The target is a thioredoxin-dependent peroxiredoxin from Cyanophyceae.

Target sequence: MATAVRVGDRAPDFELTAADGRRLKLSDFRGKKNVVLYFYPASETPGCTIQACAFRDAYSIFQELGAEVIGISGDSVARQQDFQKNHQLPFLVLSDPDNKVRQQYGASSLFGLFPGRVTYVIDKEGVVRYVFDSMLNFKAHVDEALKILRQL

Starting minibinder sequence: SYLEELKRTAEFARGMLPILNKAHAIAKRLAKLAGNDEGLVSLVLMLKDAIAWYQEQYNDAVQEYKEAQ

Structure prediction before any mutation:
């Protein structure tokens, strides 16, 4: 509970494997891009698919605003690759199979009973500027992230 | 131990899945009766997400237990 990442915190760094097989660090974007980092429960589930497709449909706007979009779940690299291919996701999809990065951020739901749906807007200095936590409002994660990015 | 952790994971998921399946069925019925209200449809979809997640937890734990034997 006291370990959850909040607005004003420096976003914890991590290194994970992307769906395309590359190793990526959050710190690779320091000084270069704002990052919209979102955790979702599981790839290819209905709510997660709606959310991912909403990020996809808005991806050009995120690019115009100087932001990268990164999605993280506990699914294997292979499952993330299928998820990315099946829905033509143009953004980074990373595999956190032991859920260590999720735990580091405190992105759980229902008192820790299962993984949460949380979106973080991280500025170019690596500081968390916004946290949106909602299991039910799938598309709102996109709208809220865009709202904050326009104010940076 | 690792084997005991796998057992606990599988047992917890096995206990949760019937509860979630019943909740999902009720939510689906309520959504239909309410003319597919957006809030109830979102709840149905979230419950499907949760069911899929616990099913995967169960399947992975059972598979890893078998491989560790």
């Amino acid at each position: 509970m006291a370990t959850a990442v909040r607005v004003g915190d420096r976003a914890p760094d991590f290194e994970l494997t992307a769906a395309d097989g590359r190793r990526l660090k959050l710190s690779d974007f320091r000084g270069k891009k704002n990052v919209v980092l979102y955790f979702y429960p599981a790839s290819e589930t209905p709510g997660c698919t709606i959310q991912a497709c909403a990020f996809r449909d808005a991806y050009s706007i995120f690019q115009e605003l100087g932001a990268e979009v990164i999605g993280i779940s506990g699914d294997s690299v292979a499952r993330q690759q299928d998820f990315q291919k099946n829905h033509q996701l143009p953004f980074l999809v990373l595999s956190d199979p032991d859920n260590k990065v999720r735990q580091q951020y405190g992105a759980s739901s229902l008192f820790g009973l299962f993984p949460g749906r949380v979106t973080y807007v991280i500025d170019k200095e690596g500081v968390v500027r916004y946290v949106f936590d909602s299991m039910l409002n799938f598309k709102a994660h996109v709208d809220e992230a865009l709202k904050i990015l326009r104010q940076l | 131990s690792y084997l005991e952790e796998l057992k606990r994971t599988a047992e917890f998921a096995r206990g949760m899945l019937p509860i979630l399946n019943k909740a999902h069925a009720i939510a689906k019925r309520l959504a239909k009766l309410a003319g597919n209200d957006e809030g109830l449809v979102s709840l149905v979809l979230m419950l499907k997400d949760a069911i899929a997640w616990y099913q995967e937890q169960y399947n992975d734990a059972v598979q890893e237990y078998k491989e560790a034997q």

All structures and effects described here are computed predictions, assessed at the binding interface, rather than measurements.

Is the binder edit Glu56Arg expected to enhance or reduce affinity? It is expected to enhance it. Glu56, on the binder's second helix, only grazes target Arg79. Arg56 forms a salt bridge with target Asp75, hydrogen-bonds to the backbone of target Ser43 and rests against Arg79. The new polar contacts appear to outweigh the cost of bringing two positive charges together. This mutant becomes the best design so far.

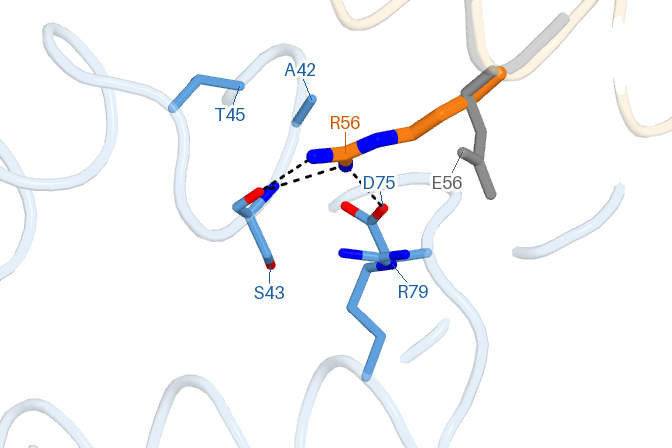
Glu56Arg, with the old side chain in gray, the new one in orange, and target residues including Ser43, Asp75 and Arg79 in blue. The close-ups each come from a single predicted structure, whose polar contacts are dashed; the text goes by what most predictions agree on, which may be fewer bonds.

Is Leu43Met + Leu45Met + Asp49His + Ala52Thr predicted to gain affinity? No, predicted affinity falls sharply, and the edits are dropped. The mutant cannot be placed reliably on the target. Binder Asp49 had a salt bridge with target Arg117 and hydrogen bonds to target Thr45 and the backbone of Gly47 and Cys48. Histidine is bulkier and lacks the negative charge, making it a likely culprit, though the other edits may contribute.

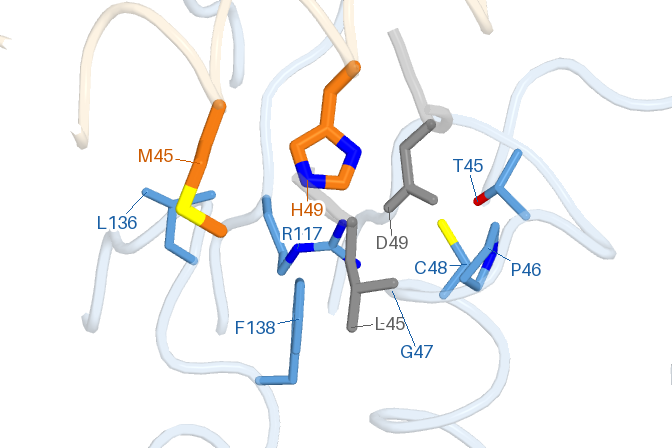
Asp49His and Leu45Met beside target Thr45, Pro46, Gly47, Cys48, Arg117 and Phe138.

True or false: Ser42Ala + Tyr54His would cost the binder some of its predicted binding. False; modelled binding stays about the same. His54 keeps tyrosine's hydrogen bond to the backbone of target Leu113 but loses its packing with target Phe114. Possibly in compensation, binder Ala42, Met16 and Met46 settle against target Leu136, Leu113 and Phe114, respectively. Neither edit is kept.

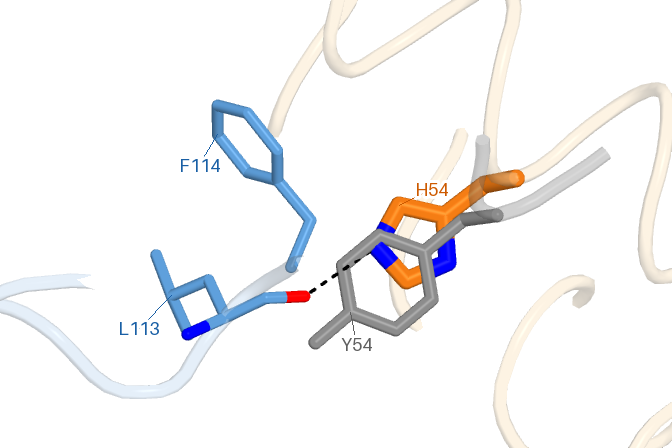
Tyr54His beside target Leu113 and Phe114.

Is Phe12Gly expected to raise or lower affinity? It is expected to do neither. Phe12, on the binder's first helix, leans on target Leu113, whereas glycine has no side chain and makes no lasting contact. This hydrophobic contact therefore seems to contribute little. The best design so far keeps Phe12.

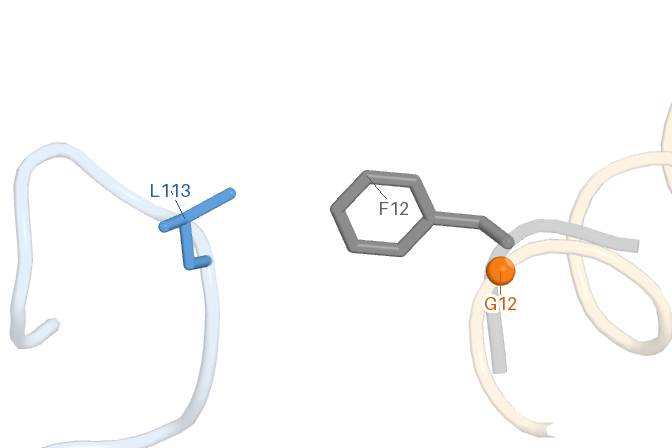
Phe12Gly beside target Leu113.

Does Phe12His + Leu45Gly + Lys48Gly + Ala50Phe bring a computed gain in affinity? No, it brings a large predicted loss, with no dependable binding arrangement. Binder Leu45 and Lys48 had both covered target Pro46, Leu45 also reached target Phe138, and Ala50 lay against target Phe114. The glycines remove packing surface and may loosen the helix, although no edit can be blamed alone. All are discarded.

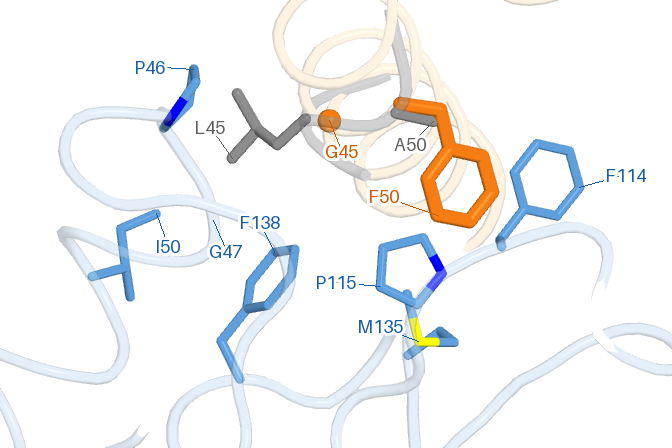
Leu45Gly and Ala50Phe with target Pro46, Phe114, Met135 and Phe138.

True or false: Tyr54Gln + Arg56Pro would weaken modelled binding. True, much of the predicted binding is lost. Gln54 gives up the hydrogen bond to target Leu113 and only brushes target Phe114. Pro56 loses arginine's contacts with target Ser43, Asp75 and Arg79, and, lacking a backbone NH, may also distort the helix. Either edit could be costly, and neither is retained.

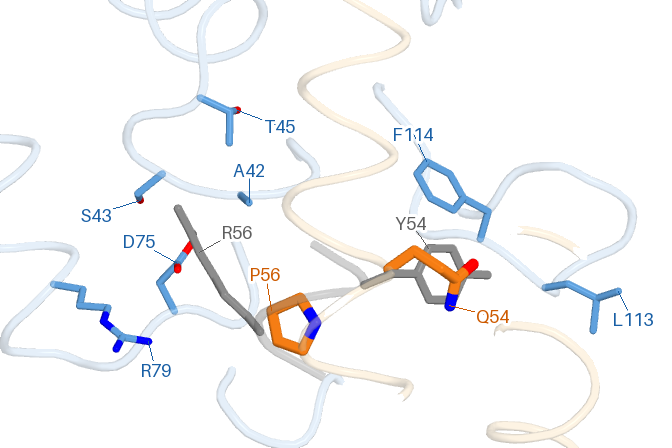
Arg56Pro and Tyr54Gln with target Ser43, Asp75, Arg79, Leu113 and Phe114.

Is Ala52Leu + Trp53Tyr + Tyr54Arg + Glu67Asp expected to be affinity-enhancing or affinity-reducing? It is expected to be enhancing, and all four edits enter the best design so far. Leu52 touches target Thr45, as alanine did. Tyr53 stays on target Pro115 while trading target Phe114 for Ala42. Arg54 preserves the hydrogen bond to target Leu113 but leaves Phe114, and position 67 remains off the interface. Binder Phe12 and Leu45 also ease away from target Leu113 and Pro46. A better fit at 52 or 53 is possible, but the contacts do not clearly explain the gain.

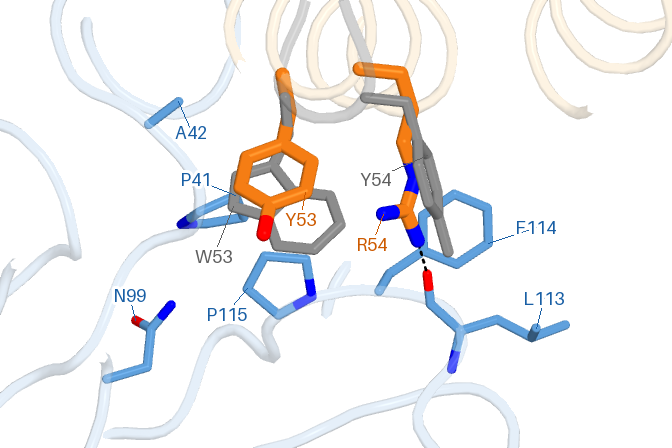
Trp53Tyr and Tyr54Arg near target Ala42, Leu113, Phe114 and Pro115.

Is Leu20Met + Ser42Val + Tyr53Met + Arg56Tyr a predicted gain-of-affinity combination? No, computed affinity drops steeply, and the mutant is set aside. Its placement is too uncertain to show new contacts. Tyrosine cannot reproduce the salt bridge from binder Arg56 to target Asp75, and Met53 lacks the ring that lay on target Ala42 and Pro115. Both are plausible causes, inseparable here from the other edits.

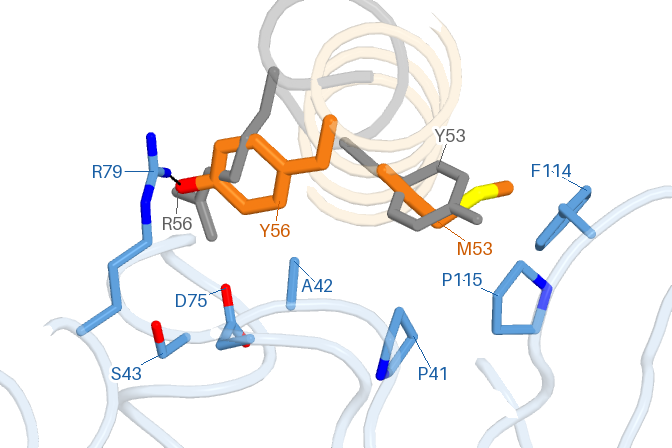
Arg56Tyr and Tyr53Met near target Ala42, Ser43, Asp75, Arg79 and Pro115.

True or false: Leu43Met + Lys48Leu + Leu52Lys + Arg56Gln is predicted to cost the binder some binding. True, and the expected loss is large. Leu48 and Lys52 maintain the contacts with target Pro46 and Thr45, but Met43 slips back from target Leu136. Gln56 still reaches target Asp75, with a neutral hydrogen bond replacing the salt bridge, and loses the bond to target Ser43. This suggests that arginine's charge and reach matter, though the mutant does not isolate them. No edit carries forward.

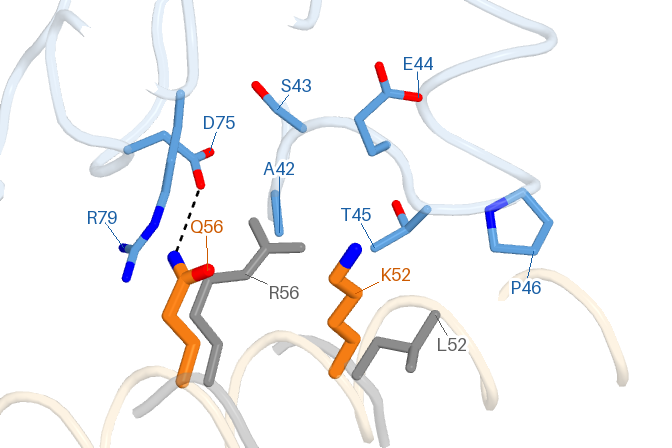
Arg56Gln and Leu52Lys beside target Ser43, Thr45, Asp75 and Arg79.

Should Leu20Ser + Lys48Gln + Leu52Pro + Asp60Asn be expected to enhance or reduce affinity? It is expected to reduce it, and is not kept. Asn60 exchanges a salt bridge with target Arg79 for a hydrogen bond to the backbone of target Pro97. Binder positions 20 and 50 lose target Phe114, and Tyr53 loses target Ala42. Gln48 and Pro52 keep their predecessors' partners, while binder Leu45 and Asp49 gain some packing. The lost contacts, perhaps with helix strain from proline, seem to count for more.

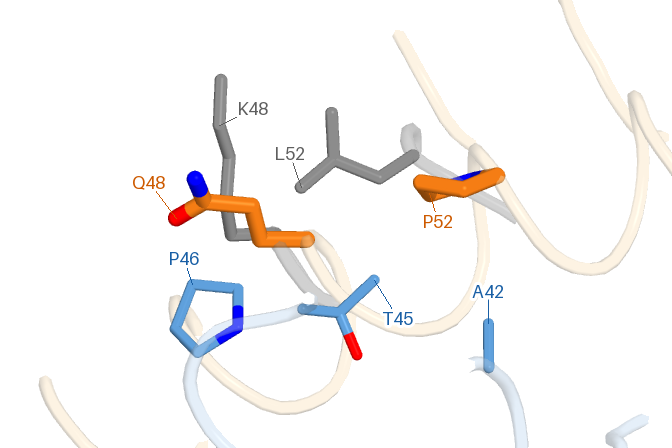
Leu52Pro and Lys48Gln beside target Ala42, Thr45 and Pro46.

Does Leu45Phe + Lys48Ile improve predicted affinity? No, it lowers it, so both edits are dropped. Leu45 touched target Phe138, and the larger Phe45 adds target Pro46 and Ile50. Ile48 stays on Pro46, but binder Tyr53 loses target Ala42. The contacts leave the decline largely unexplained, and they show that touching more residues need not make a better design.

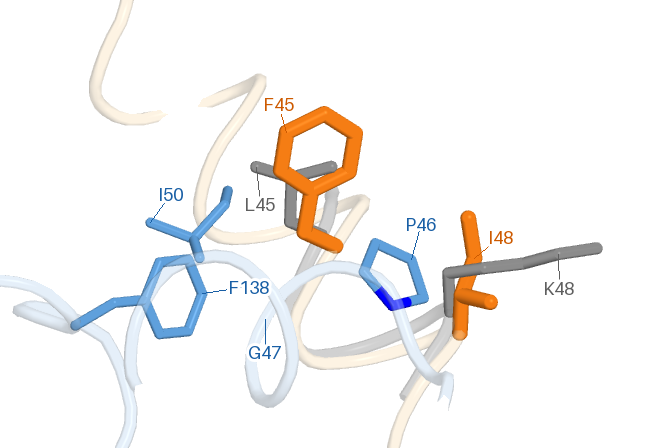
Leu45Phe and Lys48Ile with target Pro46, Ile50 and Phe138.

True or false: Ala50Glu + Leu52Gly + Tyr53Ile + Arg56Phe would sacrifice computed binding. True, predicted binding is far weaker, and no trustworthy complex emerges. The edits put a charge where alanine met target Phe114, remove the side chain facing target Thr45, replace the ring on target Pro115 and eliminate the positive partner of target Asp75. Any of these could contribute, and none is adopted.

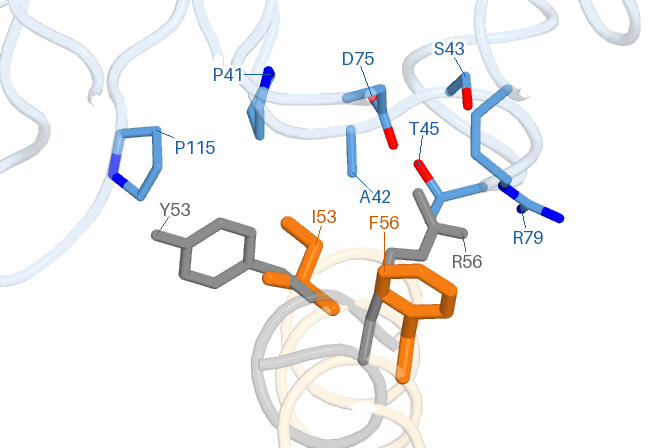
Tyr53Ile and Arg56Phe with target Ala42, Ser43, Asp75, Arg79 and Pro115.

Is Phe12Leu expected to strengthen or weaken affinity? Neither; predicted affinity is about the same. In the best design so far, Phe12 only skims target Leu113, and leucine makes no persistent contact. As with glycine earlier, the ring appears dispensable, but replacing it offers no advantage, so Phe12 stays.

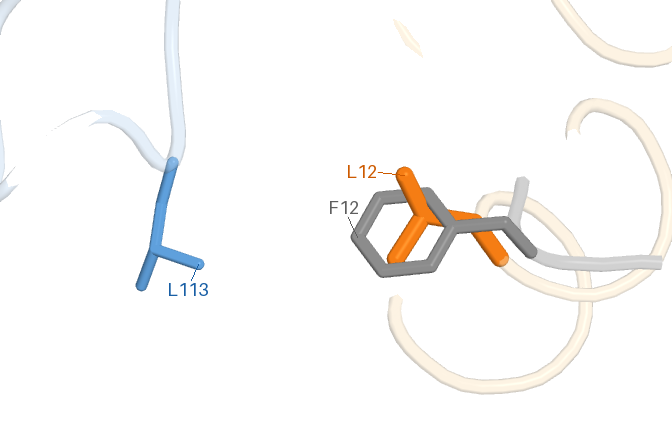
Phe12Leu near target Leu113.

Is Leu43Met + Asp49Thr modelled as a gain in affinity? No, it is modelled as a severe loss, without a reliable bound position, and is discarded. Threonine can form hydrogen bonds, but it is neutral and branches close to the backbone. It probably cannot replace the Asp49 carboxylate among target Thr45, Gly47, Cys48 and Arg117. Binder Leu43, which lay against target Leu136, changes too, so that edit may share the blame.

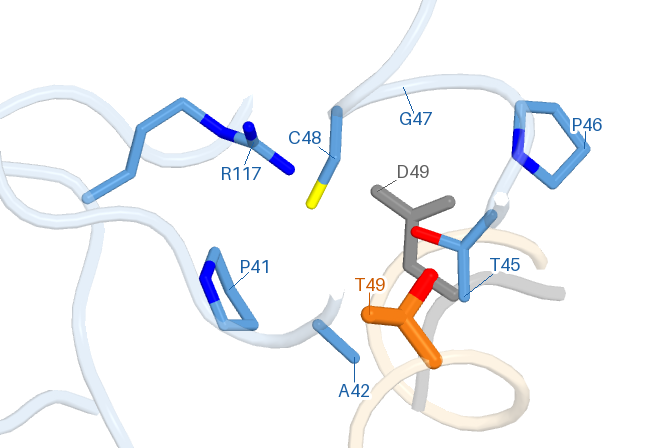
Asp49Thr among target Thr45, Pro46, Gly47, Cys48 and Arg117.

True or false: Ser42Phe + Asp49Leu + Tyr53Arg + Arg54Met would take away some predicted binding. True, it takes away a great deal, and the mutant's position on the target is unresolved. Leucine is close to aspartate in size, but its side chain offers neither hydrogen bonds nor a charge for target Arg117. Met54 likewise cannot donate arginine's hydrogen bond to target Leu113. Lost polar contacts are a reasonable explanation, though the other edits may also hurt. The best design so far stands.

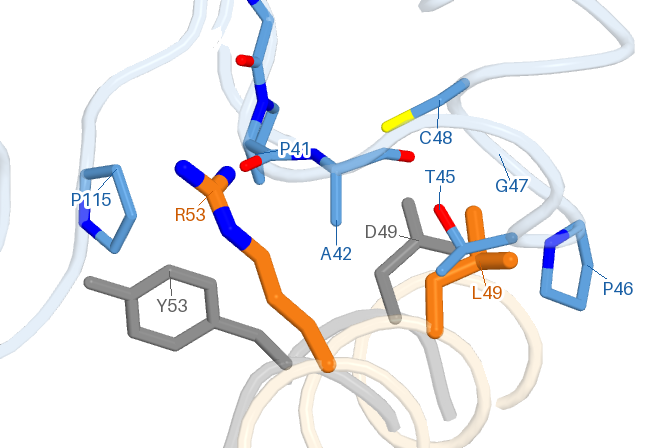
Asp49Leu and Tyr53Arg, with the mutant overlaid on the earlier design's pose, near target Ala42, Thr45, Gly47, Cys48 and Pro115.

Is Ser42Asn + Arg54Tyr expected to enhance or reduce affinity? It is expected to enhance it. Ser42 scarcely reached target Leu136 and Phe138, whereas the longer Asn42 hydrogen-bonds to the Leu136 backbone and lies against Phe138. Tyr54 keeps the bond to target Leu113 and adds ring packing on target Phe114. Binder Phe12, Leu45 and Tyr53 pick up target Leu113, Pro46 and Phe114, respectively, while binder Leu20 leaves Phe114. Either edit may be responsible, and both join the best design so far.

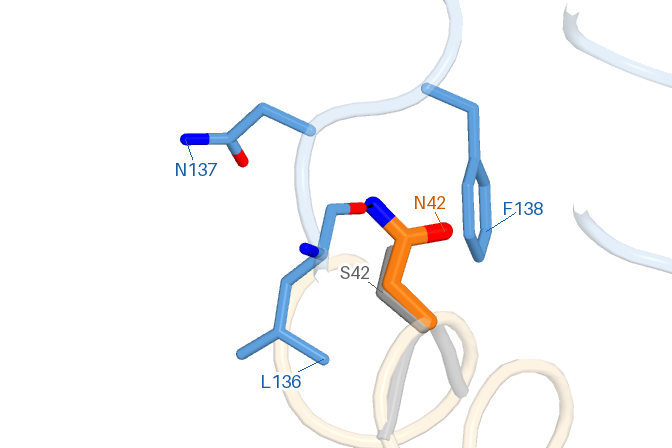
Ser42Asn beside target Leu136, Asn137 and Phe138.

Does Asn42Ala + Leu45Ile + Ala50Phe + Arg56Pro yield a predicted affinity gain? No, computed affinity is much lower. Ile45 and Phe50 add contacts with target Ile50 and Met135. However, Ala42 loses the hydrogen bond to target Leu136, Pro56 loses all of arginine's contacts, binder Asp49 loses its bond to target Cys48, and binder Tyr53 leaves target Phe114. The extra hydrophobic contact apparently cannot offset these losses and possible helix distortion. The edits are not kept.

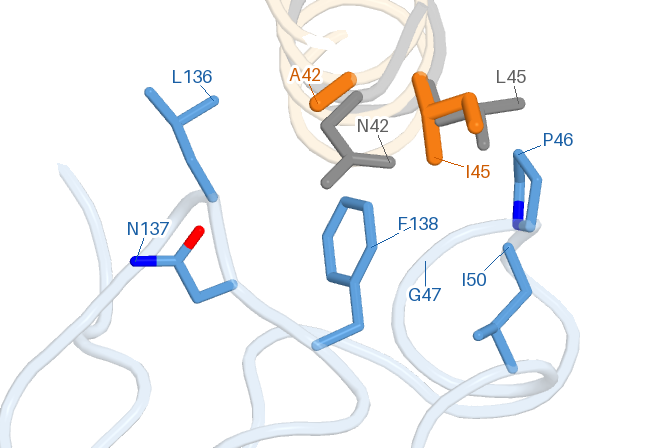
Leu45Ile and Asn42Ala with target Pro46, Ile50, Leu136 and Phe138.

The best design overall is the starting sequence with Ser42Asn + Ala52Leu + Trp53Tyr + Glu56Arg + Glu67Asp, position 54 having returned to tyrosine. It ranks far above the start in the predictions, and its interface is modelled with confidence.

Final sequence: SYLEELKRTAEFARGMLPILNKAHAIAKRLAKLAGNDEGLVNLVLMLKDAILYYQRQYNDAVQEYKDAQ

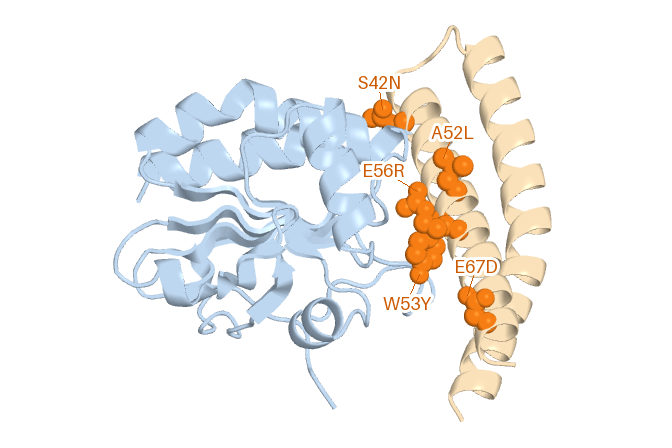
The whole final complex, with the target in pale blue, the binder in pale orange and side chains that differ from the start as orange spheres.

The predictions favor a binder whose second helix combines well-placed charges with hydrophobic packing. They favor aspartate at 49, facing target Thr45, Arg117 and the Gly47 and Cys48 backbone; every mutant replacing it fares far worse, although each carries other edits too. Arginine at 56, reaching target Asp75 and Ser43, has the most direct support, since it improves the design by itself. Binder Asp60 supplies a negative partner for target Arg79.

Around these charges, the evidence comes from combined edits. The favored binder has asparagine at 42 to reach the backbone of target Leu136, and a hydrogen-bond donor at 54 for the backbone of target Leu113, with tyrosine also covering target Phe114. An aromatic ring at 53 lies over target Ala42, Phe114 and Pro115. Binder Leu43, Leu45, Met46 and the long side chain of Lys48 cover target Pro46, Met135, Leu136 and Phe138, while binder Ala50 and Leu52 meet target Phe114 and Thr45. Binder position 12 tolerates smaller side chains.

The predictions argue against removing the charges at binder positions 49 and 56, putting glycine or proline into the contact helix, or placing a bulky or charged residue at 50. They also give no reason to enlarge Leu45 simply to touch more of the target.